The target is an ESAT-6-like protein from Bacillota.

Target sequence: MDMEGILKVTPEHLLQTSGEFNNIGGQIRSLSEEMLSLIRGLSAVWEGEAAAAYGSKFDALSPDMDRLYRMVQEHVQDLQEMAGEYQKAESGSLEQGSGLESGIIV

Starting binder sequence: MEEEEEKEKEKRSKLRELARRLIKPVRYIIQQAPFLPGISGEELEFLTSRLKEFLKILNKIAKI

The two are predicted to dock like this:
């Protein structure tokens, strides 16, 4: 589903986007941890190979990946809060007048 | 001896597969990060630069 060129924000779009980020962020963290475990188990055997060099670089990124995951989660929460705010405003506007577009301030 | 060598081959193969599985998810986050509501320029630069470095490592691991 392509939403390119569409600038209108809806509660449904915000919730869908937050769900996608949450799922993908969790996927990245889970797979990264599994890779780190494998790399650490292999580094004792892979002396002098690319695995040892990449293991060191991968391990050095681990604290940055934790920070990135938390940052993504914070923005996912912000998206969910924004969707809730739009839903409240949308419900209030619908009760006052049907057919009105979003953007009406109550 | 051969058993340990075979287990190491399996671990390397698993590692390559995991790296390949991560490439698309990481690219997605990089591509969508500029559209996050409220993201600061500092957060965006940090997120994209670290994930791009991560992609470089993933691409290399996928080929070992």
């Amino acid at each position: 589903m392509d939403m390119e060129g569409i600038l209108k924000v809806t509660p449904e779009h915000l919730l869908q986007t937050s769900g996608e980020f949450n799922n993908i962020g969790g996927q990245i963290r889970s797979l990264s941890e599994e890779m780190l475990s494998l790399i650490r188990g292999l580094s004792a055997v892979w002396e002098g190979e690319a695995a040892a060099a990449y293991g060191s670089k991968f391990d050095a990124l681990s604290p940055d990946m934790d920070r990135l995951y938390r940052m993504v989660q914070e923005h996912v929460q912000d998206l969910q809060e924004m969707a809730g705010e739009y839903q409240k405003a949308e419900s209030g506007s619908l009760e006052q007048g049907s057919g009105l577009e979003s953007g009406i301030i109550v | 001896m051969e058993e340990e060598e075979e287990k190491e081959k399996e671990k390397r193969s698993k590692l390559r597969e995991l790296a390949r599985r991560l490439i698309k998810p990481v690219r997605y986050i990089i591509q969508q990060a500029p559209f996050l509501p409220g993201i600061s320029g500092e957060e965006l630069e940090f997120l994209t630069s670290r994930l791009k470095e991560f992609l470089k490592i993933l691409n290399k691991i996928a080929k070992i």

All structures and binding changes described here are computed predictions, not laboratory measurements.

## Positions 18 and 54

If you mutate binder Leu18 to Met and Phe54 to Arg, predicted binding falls below that of the parent, the leading design at each step. In the parent, Leu18 in the first helix meets target Glu34 and Met35, while Phe54 in the second lies against target Phe58, Leu61 and Met65. The variant cannot be placed reliably. A charge in that hydrophobic patch is a plausible cause, but neither mutation is tested alone.

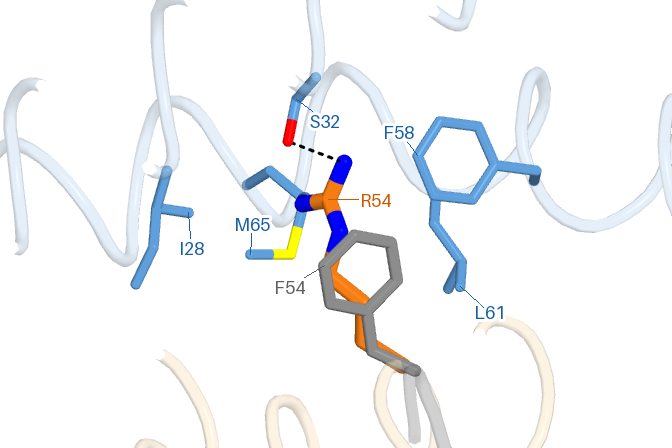
Phe54 to Arg near target Phe58, Leu61 and Met65, with the old side chain gray, the new one orange and target residues blue. These views use one predicted model apiece and draw its polar contacts as dashes; the description keeps to bonds found in a majority of the models.

## Position 53

The prediction for Glu53 to Gln places it level with the parent, which stays. Glu53, in the binder's second helix, only grazes target Leu61. Gln sits more closely against it, but neither that contact nor the lost charge seems to matter much.

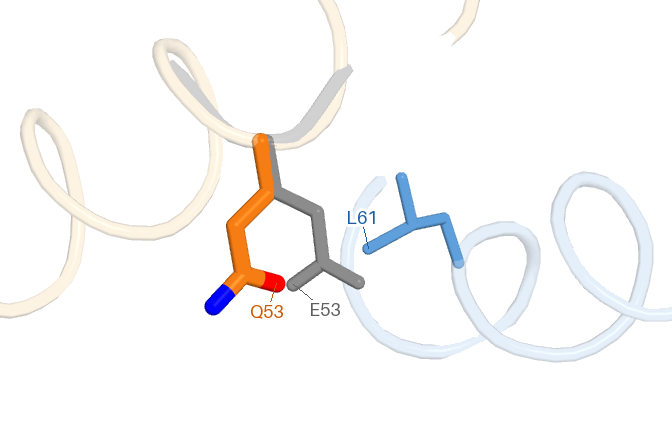
Glu53 to Gln beside target Leu61.

## Position 15

Leu15 to His, applied to this binder, is predicted to yield much looser binding. Leu15 reaches from the first helix into a cluster of target Met35, Leu38, Ile39 and Trp46. The variant has no dependable bound model, probably because a polar ring suits these greasy surroundings poorly.

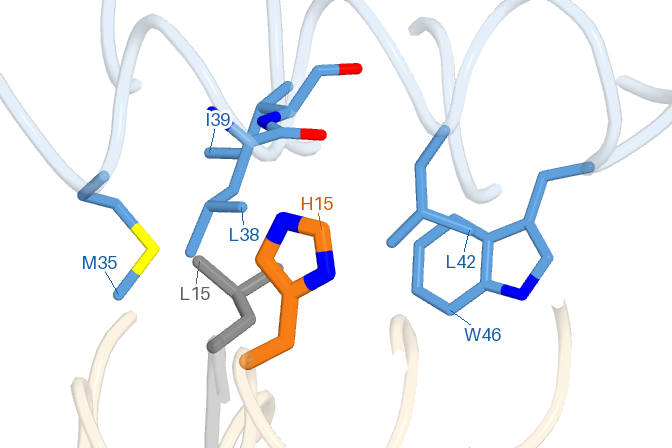
Leu15 to His among target Met35, Leu38, Ile39, Leu42 and Trp46.

## Position 12

Set against the parent, Arg12 to Ala roughly matches it in predicted binding and is not kept. Arg12, in the binder's first helix, rests on target Trp46, whereas Ala just brushes target Leu42. The contact with Trp46 appears dispensable in this parent.

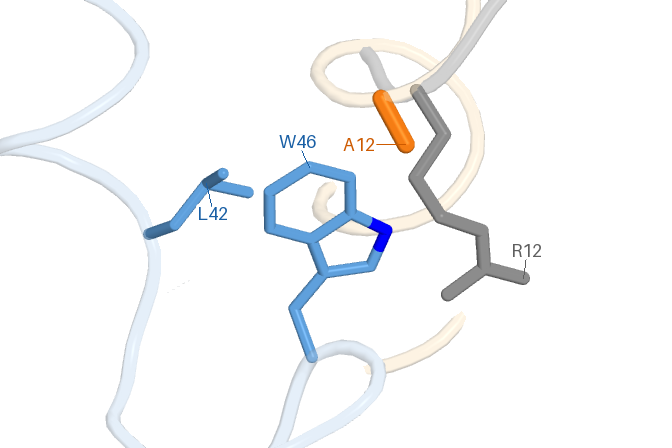
Arg12 to Ala near target Leu42 and Trp46.

## Positions 11 and 25

For the variant with Lys11 to Glu and Pro25 to Lys, the computed result is a loss of binding relative to the parent. Both sit in the binder's first helix, Lys11 against target Leu38 and Leu42, and Pro25 against target Ile28. The variant's placement is uncertain, and this pair alone cannot show which mutation is responsible.

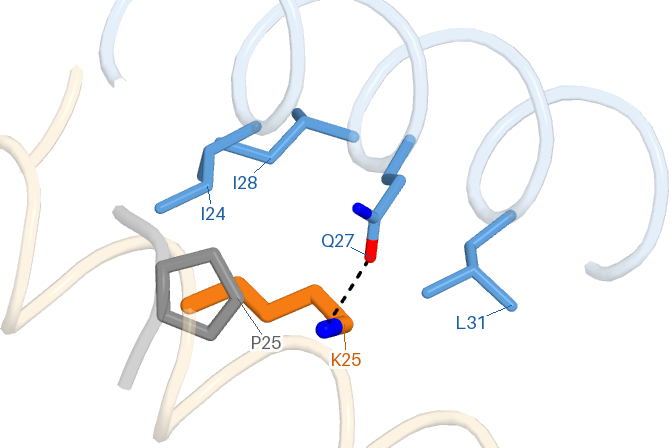
Pro25 to Lys near target Ile24, Gln27, Ile28 and Leu31.

## Position 43

The binder with Glu43 to Ala is a weaker predicted hit than the parent. From the second helix, Glu43 touches target Met71 and hydrogen bonds to target His75, though it lies near the like charge of target Glu74. No reliable complex emerges with Ala, suggesting that the hydrogen bond and packing outweigh any repulsion.

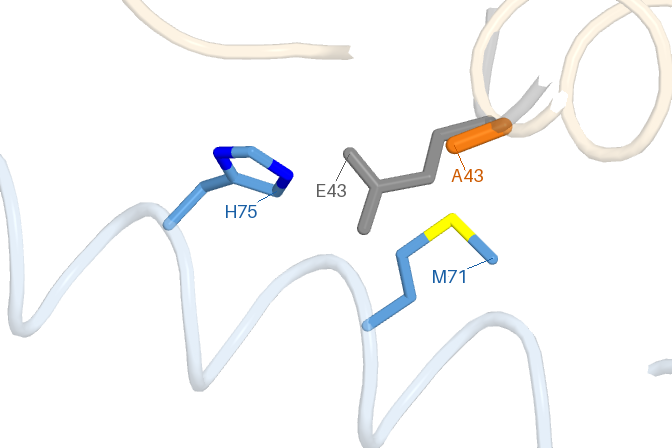
Glu43 to Ala, overlaid on the parent's pose, with target Met71 and His75.

## Positions 22 and 46

If you mutate binder Leu22 to Pro and Phe46 to Trp, expected binding goes down. Leu22 in the first helix contacts target Ile28 and Leu31, and Phe46 in the second covers target Arg67, Leu68 and Met71. Pro could distort the helix and Trp could crowd its site, but the variant's position is too uncertain to separate these effects.

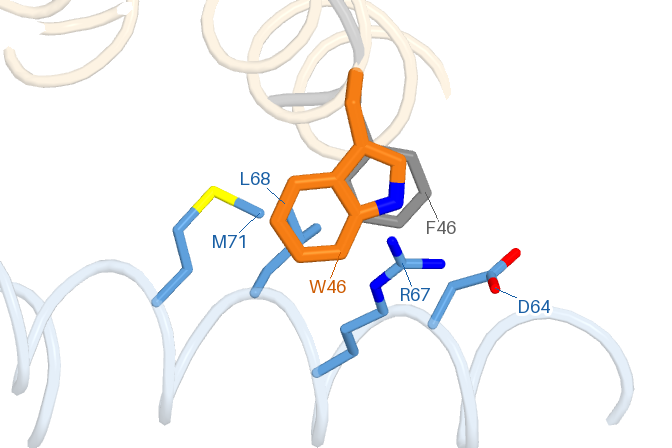
Phe46 to Trp, overlaid on the parent's pose, with target Asp64, Arg67, Leu68 and Met71.

## Position 11

Modelling places Lys11 to Glu, on its own, above the parent, and this variant becomes the new parent. Glu keeps the contacts with target Leu38 and Leu42, while neighboring binder Arg12 gains a salt bridge to Glu49 in a target loop. The benefit may therefore be indirect. The result also points to Pro25 to Lys as the liability in the earlier pair.

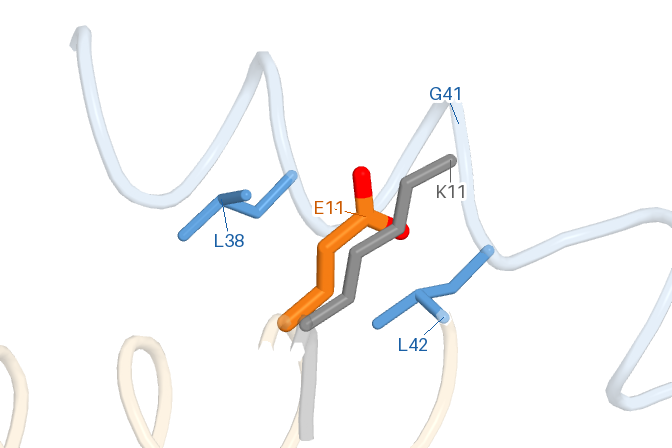
Lys11 to Glu beside target Leu38, Gly41 and Leu42.

## Position 39

Ile39 to Ala yields a looser predicted binder. Ile39, in the loop between the binder's helices, leans on target His75, which Ala hardly reaches. Elsewhere, binder Arg50 loses its packing against target Asp64, and binder Glu8 leaves target Val45 and approaches the like charge of target Glu49. The cost may reflect this wider shift as well as the shorter side chain.

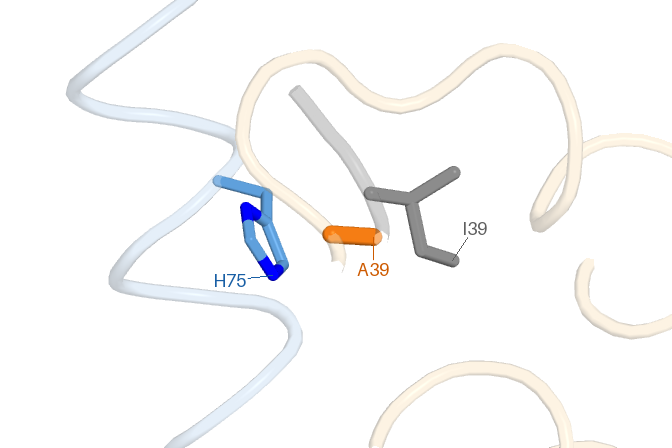
Ile39 to Ala beside target His75.

## Position 22

Compared with the parent, Leu22 to His underperforms by a wide predicted margin. Binder Leu22 offers a nonpolar surface to target Ile28 and Leu31. With His there is no trustworthy bound arrangement, consistent with a site that needs hydrophobic packing.

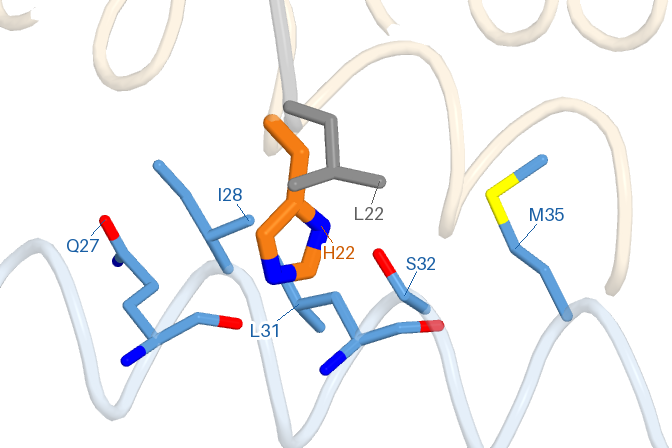
Leu22 to His, overlaid on the parent's pose, with target Ile28, Leu31, Ser32 and Met35.

## Positions 18 and 46

When Leu18 to Arg and Phe46 to Asn are examined together, the result is a large loss in predicted binding. Binder Leu18 lies against target Glu34 and Met35, and binder Phe46 spans target Asp64, Arg67, Leu68 and Met71. The variant finds no clear placement. Stripping a hydrophobic side chain from each helix is a likely cause, though the share of each is unknown.

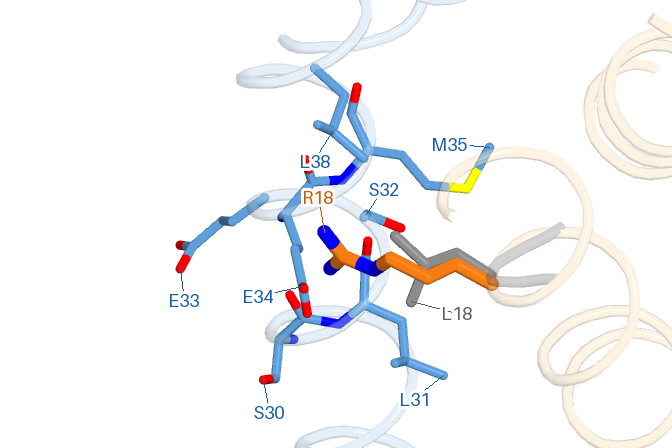
Leu18 to Arg, overlaid on the parent's pose, near target Leu31, Glu34, Met35 and Leu38.

## Position 11 again

The binder with Glu11 to Tyr is a much weaker predicted hit. Tyr keeps the contacts with target Leu38 and Leu42 and adds target Gly41 and Val45. Binder Glu8 and Arg12 move against target Trp46, but binder Leu15 loses that residue, and the salt bridge from Arg12 to target Glu49 breaks. The bulky ring seems to gain its contacts by displacing more useful ones.

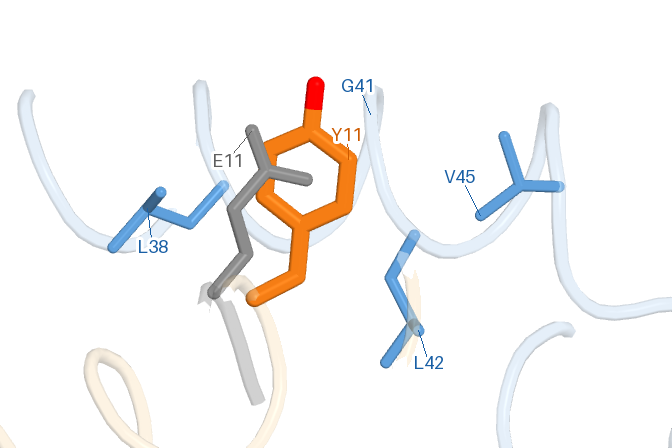
Glu11 to Tyr with target Leu38, Gly41, Leu42 and Val45.

## Position 57

If you mutate binder Ile57 to Met, predicted binding drops sharply. Either residue, in the second helix, touches target Lys57, Phe58 and Leu61, so local contacts do not explain the drop. The losses appear along the binder's first helix, where Arg12, Leu15 and Ala19 part from target Glu49, Trp46 and Met35, respectively. Branched Ile may help seat the whole binder.

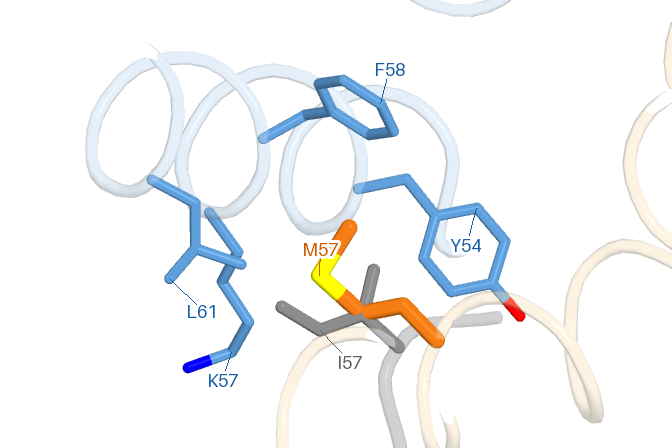
Ile57 to Met near target Tyr54, Lys57, Phe58 and Leu61.

## Position 22 again

The prediction for Leu22 to Ser places it far below the parent. Small, polar Ser is unlikely to cover target Ile28 and Leu31 as binder Leu22 does, and the bound model is again unreliable. Together with the His variant, this suggests that polar residues suit the site poorly whatever their size.

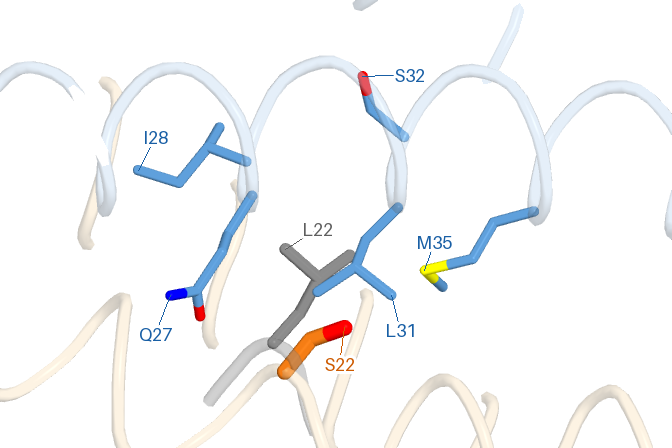
Leu22 to Ser near target Ile28, Leu31, Ser32 and Met35.

## Position 60

Lys60 to Trp, late in the binder's second helix, yields looser predicted binding. Trp keeps the contact that Lys makes with target Tyr54 and adds target Ala50. However, binder Ile61 loses target Phe58, and binder Arg12 loses its salt bridge to target Glu49. As at position 11, a large ring appears to unsettle other contacts.

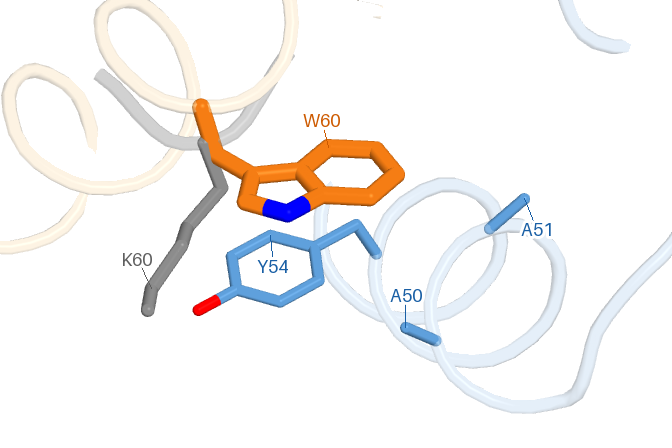
Lys60 to Trp with target Ala50, Ala51 and Tyr54.

## Position 54

Set against the parent, Phe54 to Met outperforms it in predicted binding and is carried forward. Met retains target Leu61 and Met65 and trades target Phe58 for Asp64. Binder Lys14 regains a salt bridge to target Glu34, and binder Leu22 and Pro25 pick up target Ser32 and Gln27, while binder Ile39, Leu47 and Glu53 lose contacts. Flexible Met may let the helices settle better while keeping the site nonpolar, which the earlier Arg would not.

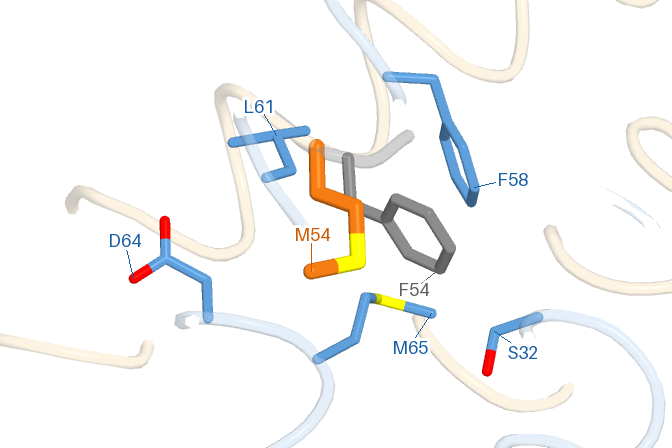
Phe54 to Met with target Phe58, Leu61, Asp64 and Met65.

## Positions 32 and 47

For the variant with Gln32 to Lys and Leu47 to Met, the computed result is a gain in binding over the parent, and both mutations are kept. Lys32, in the binder's first helix, rests on target Phe21 as Gln does. In the second helix, Leu47 only skims target Met71, whereas Met reaches target Leu68. Binder Ile39 and Phe46 recover target His75 and Met71, and binder Tyr28 lies closer against target Glu20, though the recent contacts with target Ser32 and Gln27 disappear. Fuller hydrophobic packing could explain the gain, but neither mutation can be credited alone.

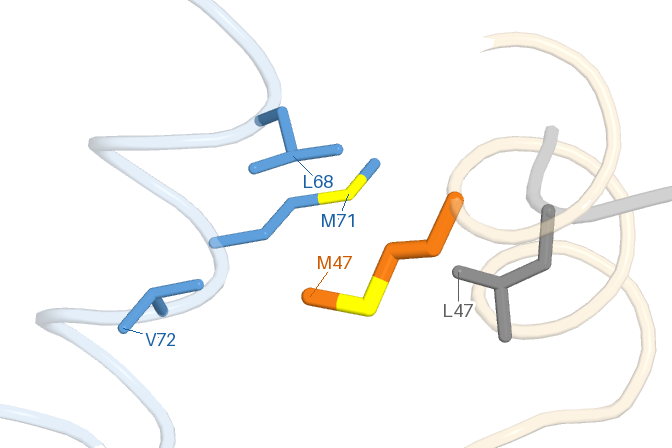
Leu47 to Met near target Leu68, Met71 and Val72.

## What the target wants

The best design carries Lys11 to Glu, Gln32 to Lys, Leu47 to Met and Phe54 to Met. It is predicted to bind far better than the starting binder, with a confidently modelled interface.

Final binder sequence: MEEEEEKEKEERSKLRELARRLIKPVRYIIQKAPFLPGISGEELEFMTSRLKEMLKILNKIAKI

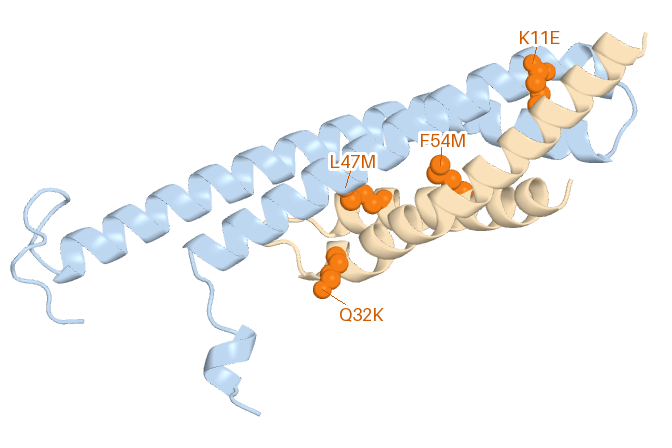
The final complex, with the target pale blue, the binder pale orange and side chains that differ from the start as orange spheres.

The predictions favor two helices that lay nonpolar side chains along the target's hydrophobic helical faces. On the binder's first helix, they favor Leu15 against target Met35, Leu38, Ile39 and Trp46, and Leu22 against target Ile28 and Leu31. On the second, they favor flexible Met54 and branched Ile57 against target Phe58 and Leu61. Binder Leu18, Pro25, Phe46 and Met47 also look worth keeping, though their evidence comes from paired mutations.

Around this core, the models prefer binder Ile39 and the hydrogen-bonding Glu43 at target His75. They also prefer Glu at binder position 11, which accompanies the salt bridge from binder Arg12 to target Glu49. Binder position 53 tolerates Gln, and position 12 tolerates Ala in the starting design, before that bridge forms.

The predictions argue against polar residues at binder positions 15 and 22, trimming 39 or 43 to Ala, Met at 57, and large aromatics at 11 or 60. They favor an added contact only when the rest of the interface stays well seated.